Student: The target is the regulatory protein RecX from Leptothrix cholodnii.

Target sequence: MASNRPQLSLKGRALKYLAAREHSRAELARKLAPHAGDPAEIEAVLDDLQARGFLSEARYVASVVHRRAERFGVARIRQELLSKGTPADQMTDALDALRTTELERARELWRRRFGQPPADAREAARQNRFLMSRGFSSDVVRQVLRLADHEHDHDNT

Starting minibinder: DEEEEEEEFVERAEENPVLGEAATIYKSLRRRSRRAMREGDFEMAEILARKMEFLEEIVEELLE

Predicted complex (target, then binder):
Amino acid sequence: MASNRPQLSLKGRALKYLAAREHSRAELARKLAPHAGDPAEIEAVLDDLQARGFLSEARYVASVVHRRAERFGVARIRQELLSKGTPADQMTDALDALRTTELERARELWRRRFGQPPADAREAARQNRFLMSRGFSSDVVRQVLRLADHEHDHDNT
Amino acid sequence: DEEEEEEEFVERAEENPVLGEAATIYKSLRRRSRRAMREGDFEMAEILARKMEFLEEIVEELLE
């Protein structure tokens, strides 16, 4: 007999992934593909899980935002959602809300990581590069560094 | 009660090597459900509890 260990059904495997965290429909379909002989079987499983409320694009988007928003800007969060196959119309409201708070979130990250305005142009370039690498827009990063200078001017140095 | 039933499910699954993966999944769901309850996210806690019940159904089908 070939090595044939009993395995969870396709639904059981899907539930295994959903037990760990929320998933987009597209990501879950990709994870199930090696375990199904027929794409129609995958779609039927995903339809059933969605009807039961166990699979939700909205909860997936919210989970990504919850995990990332304190440390990343909108561009990086959008990249993660796109990489997981989230439909554009399912992320619009979340991305709009993230844009509204992006400056505040970048200021909080800057305060935790640096806490002091840059002393010279070299340090300003370093702080700028750090915030840009997290996906904050150049306009937001510029404002963060300008506001940091104004806030610091009221402290005796 | 529910705690006793949950413990019996896990013990039964751990005794059967085929079901060891199911026990791991069940424990993960239970942990997340308890956390959601502590954080006041009762909608998430309910969804997680329903996933646990669904897992039990899947396991029972495997044992038939």

All structures and outcomes here are computed predictions, with no measurements behind them. What does the binder replacement Phe54His do?

Tutor: The binder's Phe54, in helix 3, rests against the target's Lys11, Leu15, Leu49, Arg52 and its own Phe54. The variant scores far below the starting design and has no reliable bound arrangement. Histidine is probably too polar for this patch of oily side chains and the carbon stems of charged ones.

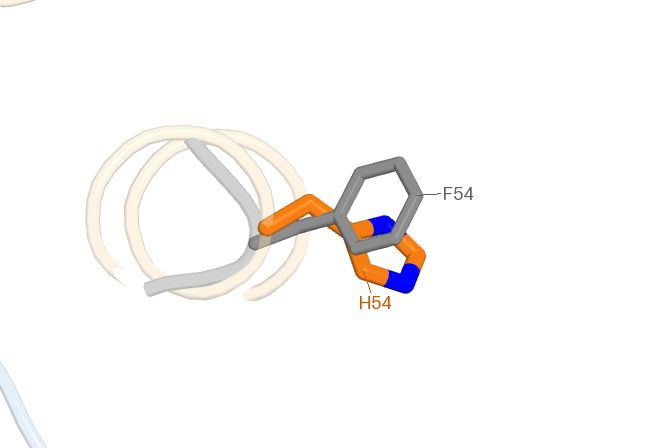
Phe54His with the old binder overlaid on the new pose; close-ups show old side chains in gray, new ones in orange and any target residues in blue. Each close-up shows one of several predicted models, with close polar atoms joined by dashes; the discussion ignores those that don't recur across predictions.

Student: What about Lys51Met + Phe54Leu?

Tutor: This changes the same ring along with the binder's Lys51, which touches target Leu15 and Phe54 near the similarly charged Arg59. It scores far below the start, with no dependable placement. Losing the ring's broad contact may matter, but neither replacement is isolated.

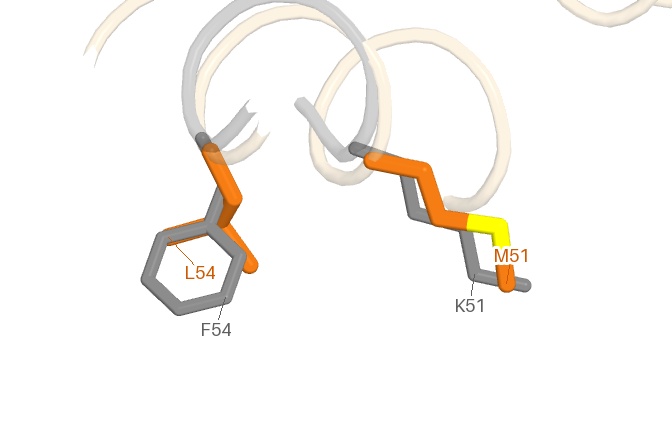
Lys51Met + Phe54Leu, with the old binder laid over the new pose.

Student: And Lys51Met + Ile58Leu?

Tutor: Ile58, further along helix 3 from that lysine, lies against target Lys11 and Gly12. This pair also lands far below the start. Its placement is uncertain, so no contacts explain why.

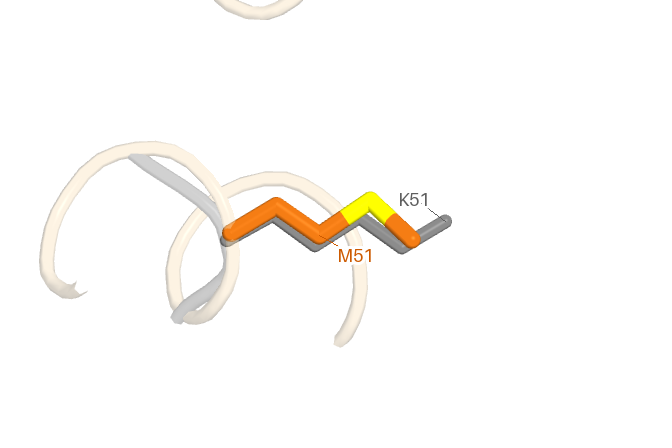
Lys51Met, with the old binder superimposed on the new pose.

Student: How does Val18Met + Glu21Asp fare?

Tutor: Val18, in a binder loop, touches target Pro6, while Glu21 in helix 2 meets target Leu8 and forms a salt bridge with Lys16. The variant scores level with the start, which remains the working design. Methionine only grazes Pro6, and the shorter aspartate loses Leu8 but keeps the bridge, perhaps the more useful contact.

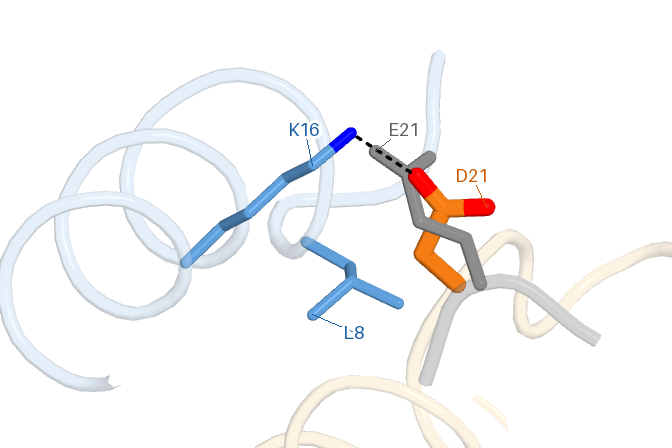
Glu21Asp beside target Leu8 and Lys16.

Student: What happens with Ser28Arg?

Tutor: Ser28, in helix 2, just brushes target Ala19. The variant scores above the start and becomes the working design. Arginine lies against target Ala19 and Ala20, so its long carbon stem probably covers a surface that serine can hardly reach.

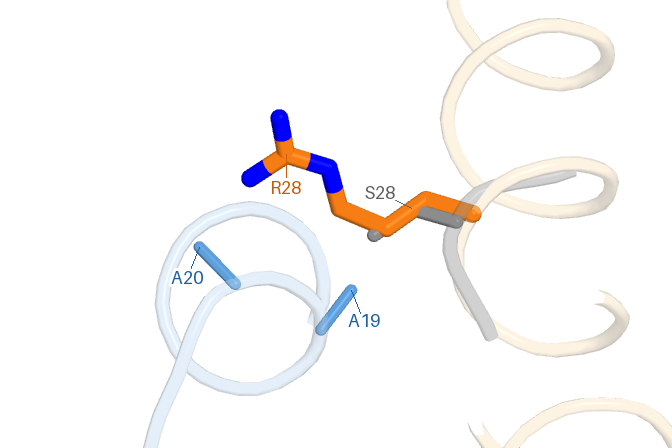
Ser28Arg beside target Ala19 and Ala20.

Student: What about Arg28Val + Lys51Trp + Phe54Tyr + Glu57Asp?

Tutor: Binder Arg28 covers those alanines, Lys51 and Phe54 share the patch around target Leu15, and Glu57 skims target Arg52. Together the replacements score far below the working design, and no convincing complex emerges. Lost reach at 28 or crowding at 51 and 54 could contribute.

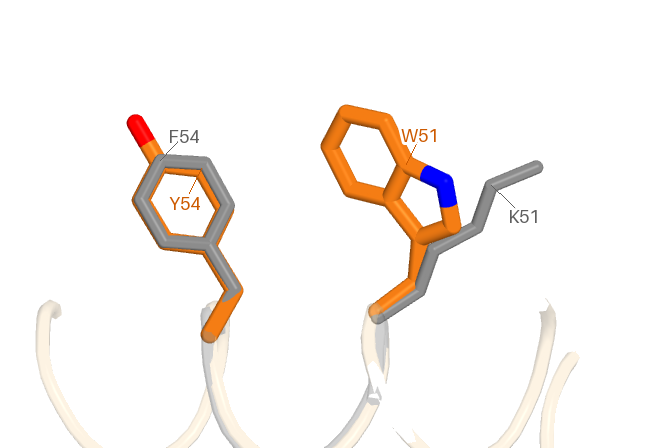
Lys51Trp + Phe54Tyr, with the old binder overlaid on the new pose.

Student: And Val18Asp + Lys51Met?

Tutor: Val18 sits on target Pro6, and Lys51 on target Leu15 and Phe54, close to Arg59. This variant scores above the working design, and both replacements are carried forward. Asp18 lightly touches target Arg5, and Met51 nestles against target Leu18 and Phe54. Removing a positive charge near Arg59 and adding a negative one near Arg5 may both suit this basic surface, though their shares are unknown.

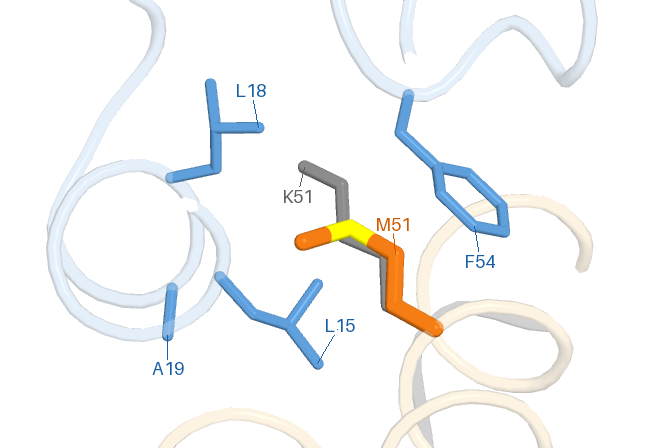
Lys51Met among target Leu15, Leu18, Ala19 and Phe54.

Student: What does Phe42Ala + Arg50Gly do?

Tutor: In helix 3, Phe42 has no lasting target contact, while Arg50 hydrogen-bonds to the backbone of target Arg52 and leans on target Phe54. The score is essentially unchanged, and neither replacement is kept. Glycine hardly reaches that ring, but binder Ile47 now meets it and binder Glu61 meets target Leu8, possibly compensating.

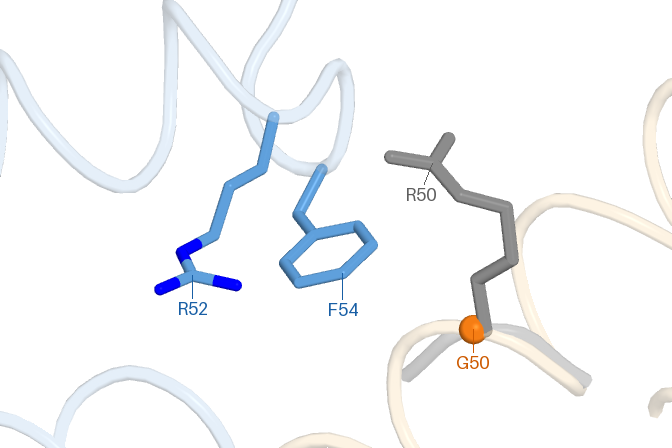
Arg50Gly near target Arg52 and Phe54.

Student: How about Leu62Trp?

Tutor: Leu62, near the end of helix 3, makes no consistent contact with the target. The variant scores on a par with the working design and is set aside. Tryptophan reaches target Leu8 and Ser9, but covering this stretch of loop apparently adds little.

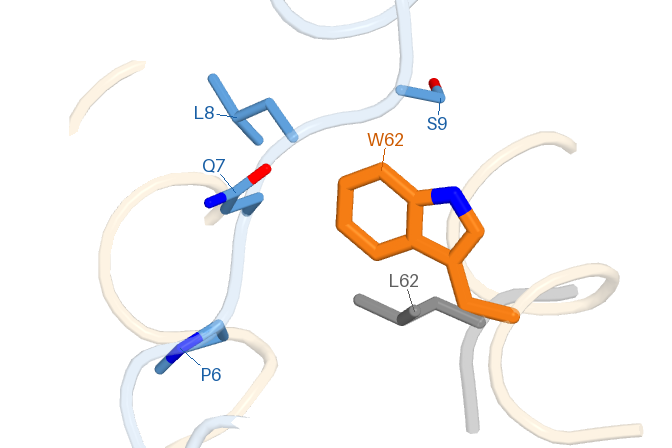
Leu62Trp with target Pro6, Gln7, Leu8 and Ser9.

Student: And Arg28Val + Arg50Tyr?

Tutor: Arg28 covers target Ala19 and Ala20, and Arg50 contacts target Arg52 and Phe54. The score falls far below the working design's, with no trustworthy placement. Since glycine is tolerated at 50, losing that arginine seems an unlikely cause; valine's short reach or tyrosine's bulk is more plausible.

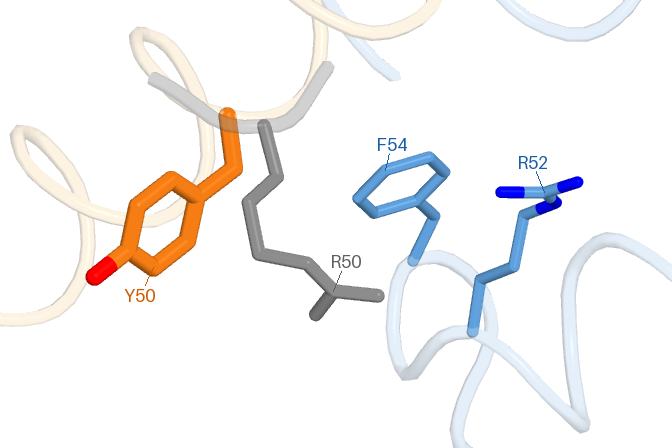
Arg50Tyr near target Arg52 and Phe54.

Student: What comes of Ile25Tyr + Arg28Leu?

Tutor: Ile25 touches target Leu15 and Lys16, one turn of helix 2 from Arg28 and its alanine contacts. This variant scores far below the working design and cannot be placed reliably. Tyrosine may crowd the target helix, or leucine may be a poor substitute for arginine.

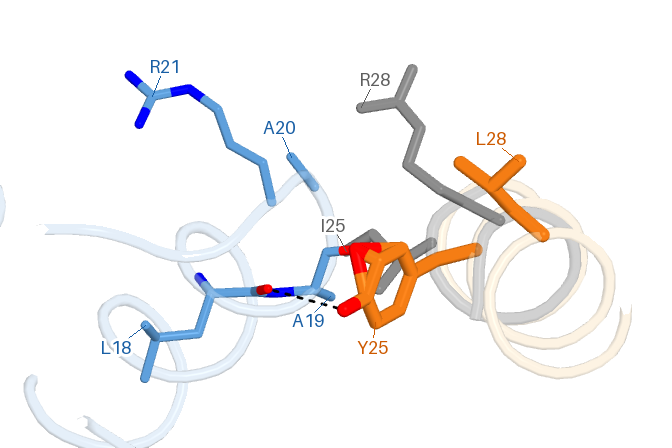
Ile25Tyr + Arg28Leu with target Leu18, Ala19, Ala20 and Arg21, the old binder overlaid on the new pose.

Student: What about Leu63Met?

Tutor: Leu63, at the end of helix 3, has no regular partner on the target. The score holds about steady, and the working design stays. Methionine finds no partner either, which likely explains the indifference.

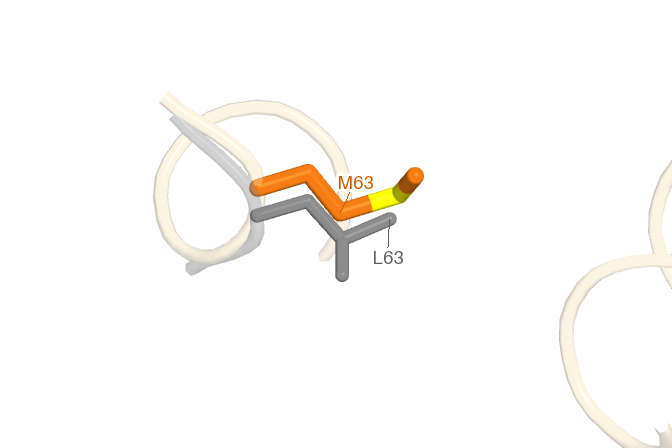
A close-up of the binder's Leu63Met.

Student: And Leu62Met?

Tutor: Leu62 likewise lacks a steady contact. The variant roughly ties with the working design and is not adopted. Methionine only brushes target Gln7, presumably too lightly to matter here.

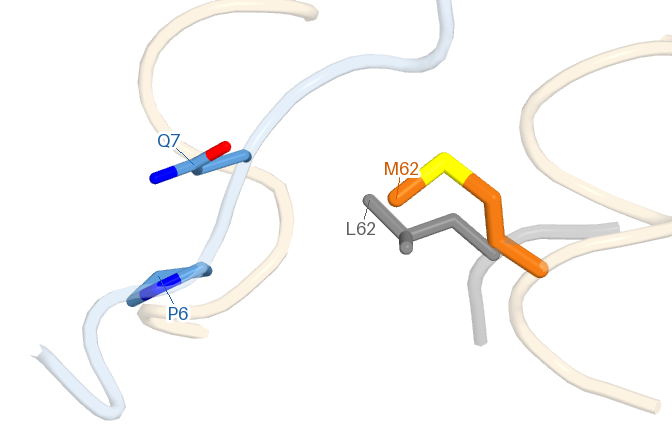
Leu62Met near target Pro6 and Gln7.

Student: How does Leu29Tyr do?

Tutor: Leu29, in helix 2, rests on target Ala19. The variant scores below the working design. Yet tyrosine touches target Leu15, Leu18 and Ala19 and hydrogen-bonds to the backbones of Leu15 and Ala19, while binder Arg32 gains a salt bridge with target Glu22. Binder Arg28 loses target Ala20, but that also happens in neutral variants, so the contacts do not explain the drop.

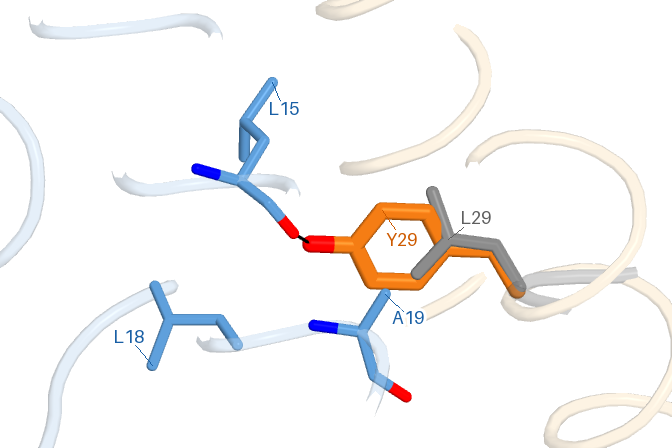
Leu29Tyr beside target Leu15, Leu18 and Ala19.

Student: What does Asp18Tyr do?

Tutor: The binder's Asp18 has only a glancing contact with target Arg5. Even so, tyrosine scores far below the working design and leaves the binding arrangement uncertain. The loop may accommodate a large ring poorly, and losing the negative charge may matter too, since charges attract without close contact.

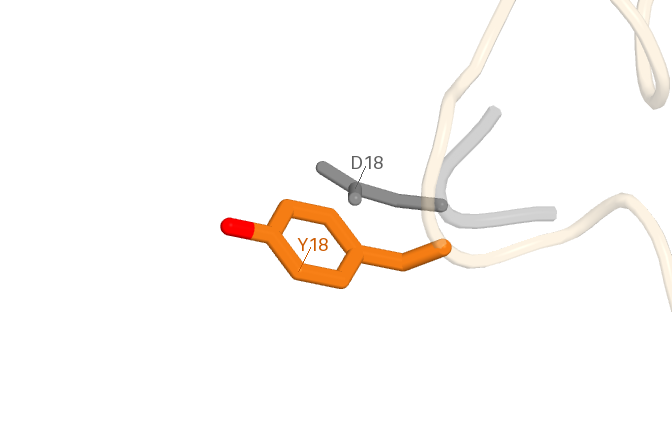
Asp18Tyr, with the old binder laid over the new pose.

Student: And Asp18Leu + Glu21Asp + Ile25Asn + Ile58Trp?

Tutor: Asp18 grazes target Arg5, Glu21 pairs with target Lys16, Ile25 touches target Leu15 and Lys16, and Ile58 meets target Lys11. The combination scores far below the working design. Leu18 skims target Arg5 and Leu8, and Asp21 keeps the bridge. Asn25 touches target Lys16 and Ala19, while Trp58 lies on target Gln7, Leu8 and Gly12. Binder positions 25 and 55 both lose target Leu15, so poorer hydrophobic coverage may contribute, as may the lost charge at 18.

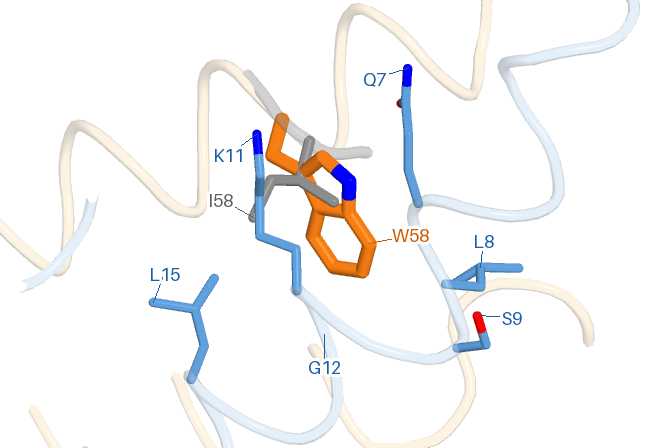
Ile58Trp among target Gln7, Leu8, Ser9, Lys11, Gly12 and Leu15.

Student: What about Arg50Gly + Phe54Leu + Ile58Leu + Leu62Met?

Tutor: Along helix 3, Arg50 contacts target Arg52 and Phe54, and the binder's Phe54 touches both of those plus target Leu15. Ile58 meets target Lys11, and Leu62 has no steady partner. The variant scores slightly above the working design and takes its place.

Gly50 hardly touches target Phe54, which binder Ile47 picks up. Leu54 keeps the old ring's partners and adds target Lys11, Leu58 stays on that lysine, and Met62 lies along target Pro6, Gln7 and Leu8. The helix may settle a little better as a whole, but no single replacement earns the credit. Both new leucines appear in earlier variants that score poorly, so their surroundings seem to matter.

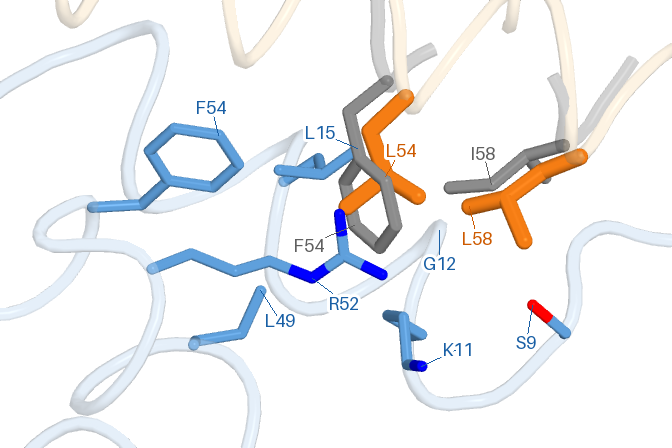
Phe54Leu + Ile58Leu with target Ser9, Lys11, Gly12, Leu15, Leu49, Arg52 and Phe54.

Student: How does Arg32Phe fare?

Tutor: Arg32, in helix 2, hydrogen-bonds to the backbone of target Leu18 and Ala19. Phenylalanine scores far below the working design, without a credible bound position. Arginine probably caps carbonyl oxygens exposed near the end of the target helix, and a phenyl ring cannot donate those bonds.

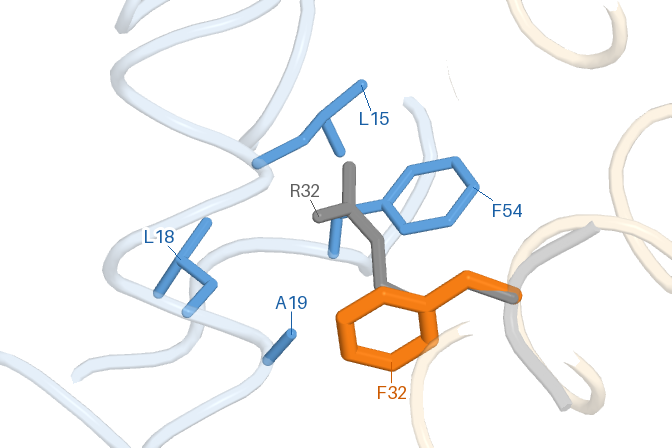
Arg32Phe with target Leu15, Leu18, Ala19 and Phe54, the old binder overlaid on the new pose.

Student: And Asp18Lys?

Tutor: In the working design, Asp18 now rests against target Arg5 and Pro6. Lysine sends the score far below that design's, and no placement is dependable. Repulsion from Arg5 is a reasonable inference.

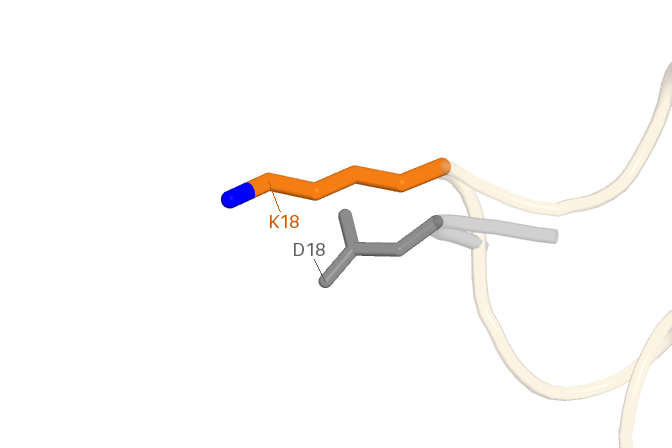
Asp18Lys, with the old binder superimposed on the new pose.

Student: Which design is best overall?

Tutor: The one carrying Val18Asp + Ser28Arg + Arg50Gly + Lys51Met + Phe54Leu + Ile58Leu + Leu62Met. It scores far above the start, and its interface is predicted with confidence.

Final sequence: DEEEEEEEFVERAEENPDLGEAATIYKRLRRRSRRAMREGDFEMAEILAGMMELLEELVEEMLE

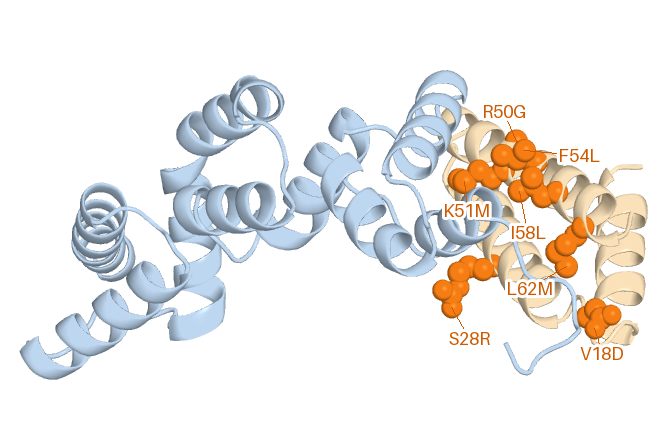
The final complex, with the target pale blue, the binder pale orange and side chains that differ from the start as orange spheres.

Student: So what does this target want from a binder?

Tutor: The predictions favor a nonpolar face on helix 3. Binder Ile47, Met51, Leu54 and Leu55 cover the patch around target Leu15 and Phe54, Leu58 meets target Lys11, and Met62 follows the target's N-terminal loop. Several of these arrive together and are best treated as a set.

On helix 2, they favor aliphatic side chains at 25 and 29, an acid at 21 for target Lys16, arginine at 28 across target Ala19 and Ala20, and arginine at 32 to bond with the target backbone. In the binder's loop, they favor aspartate at 18 beside target Arg5.

They argue against lysine or tyrosine at 18, phenylalanine at 32, histidine at 54 and, less strongly, tyrosine at 29. Shorter side chains replacing Arg28, and polar or bulky ones at 25, are suspect, though seen only in combinations. Binder positions 42, 62 and 63 tolerate the replacements tried, and extra contacts alone are no guarantee of better predicted binding.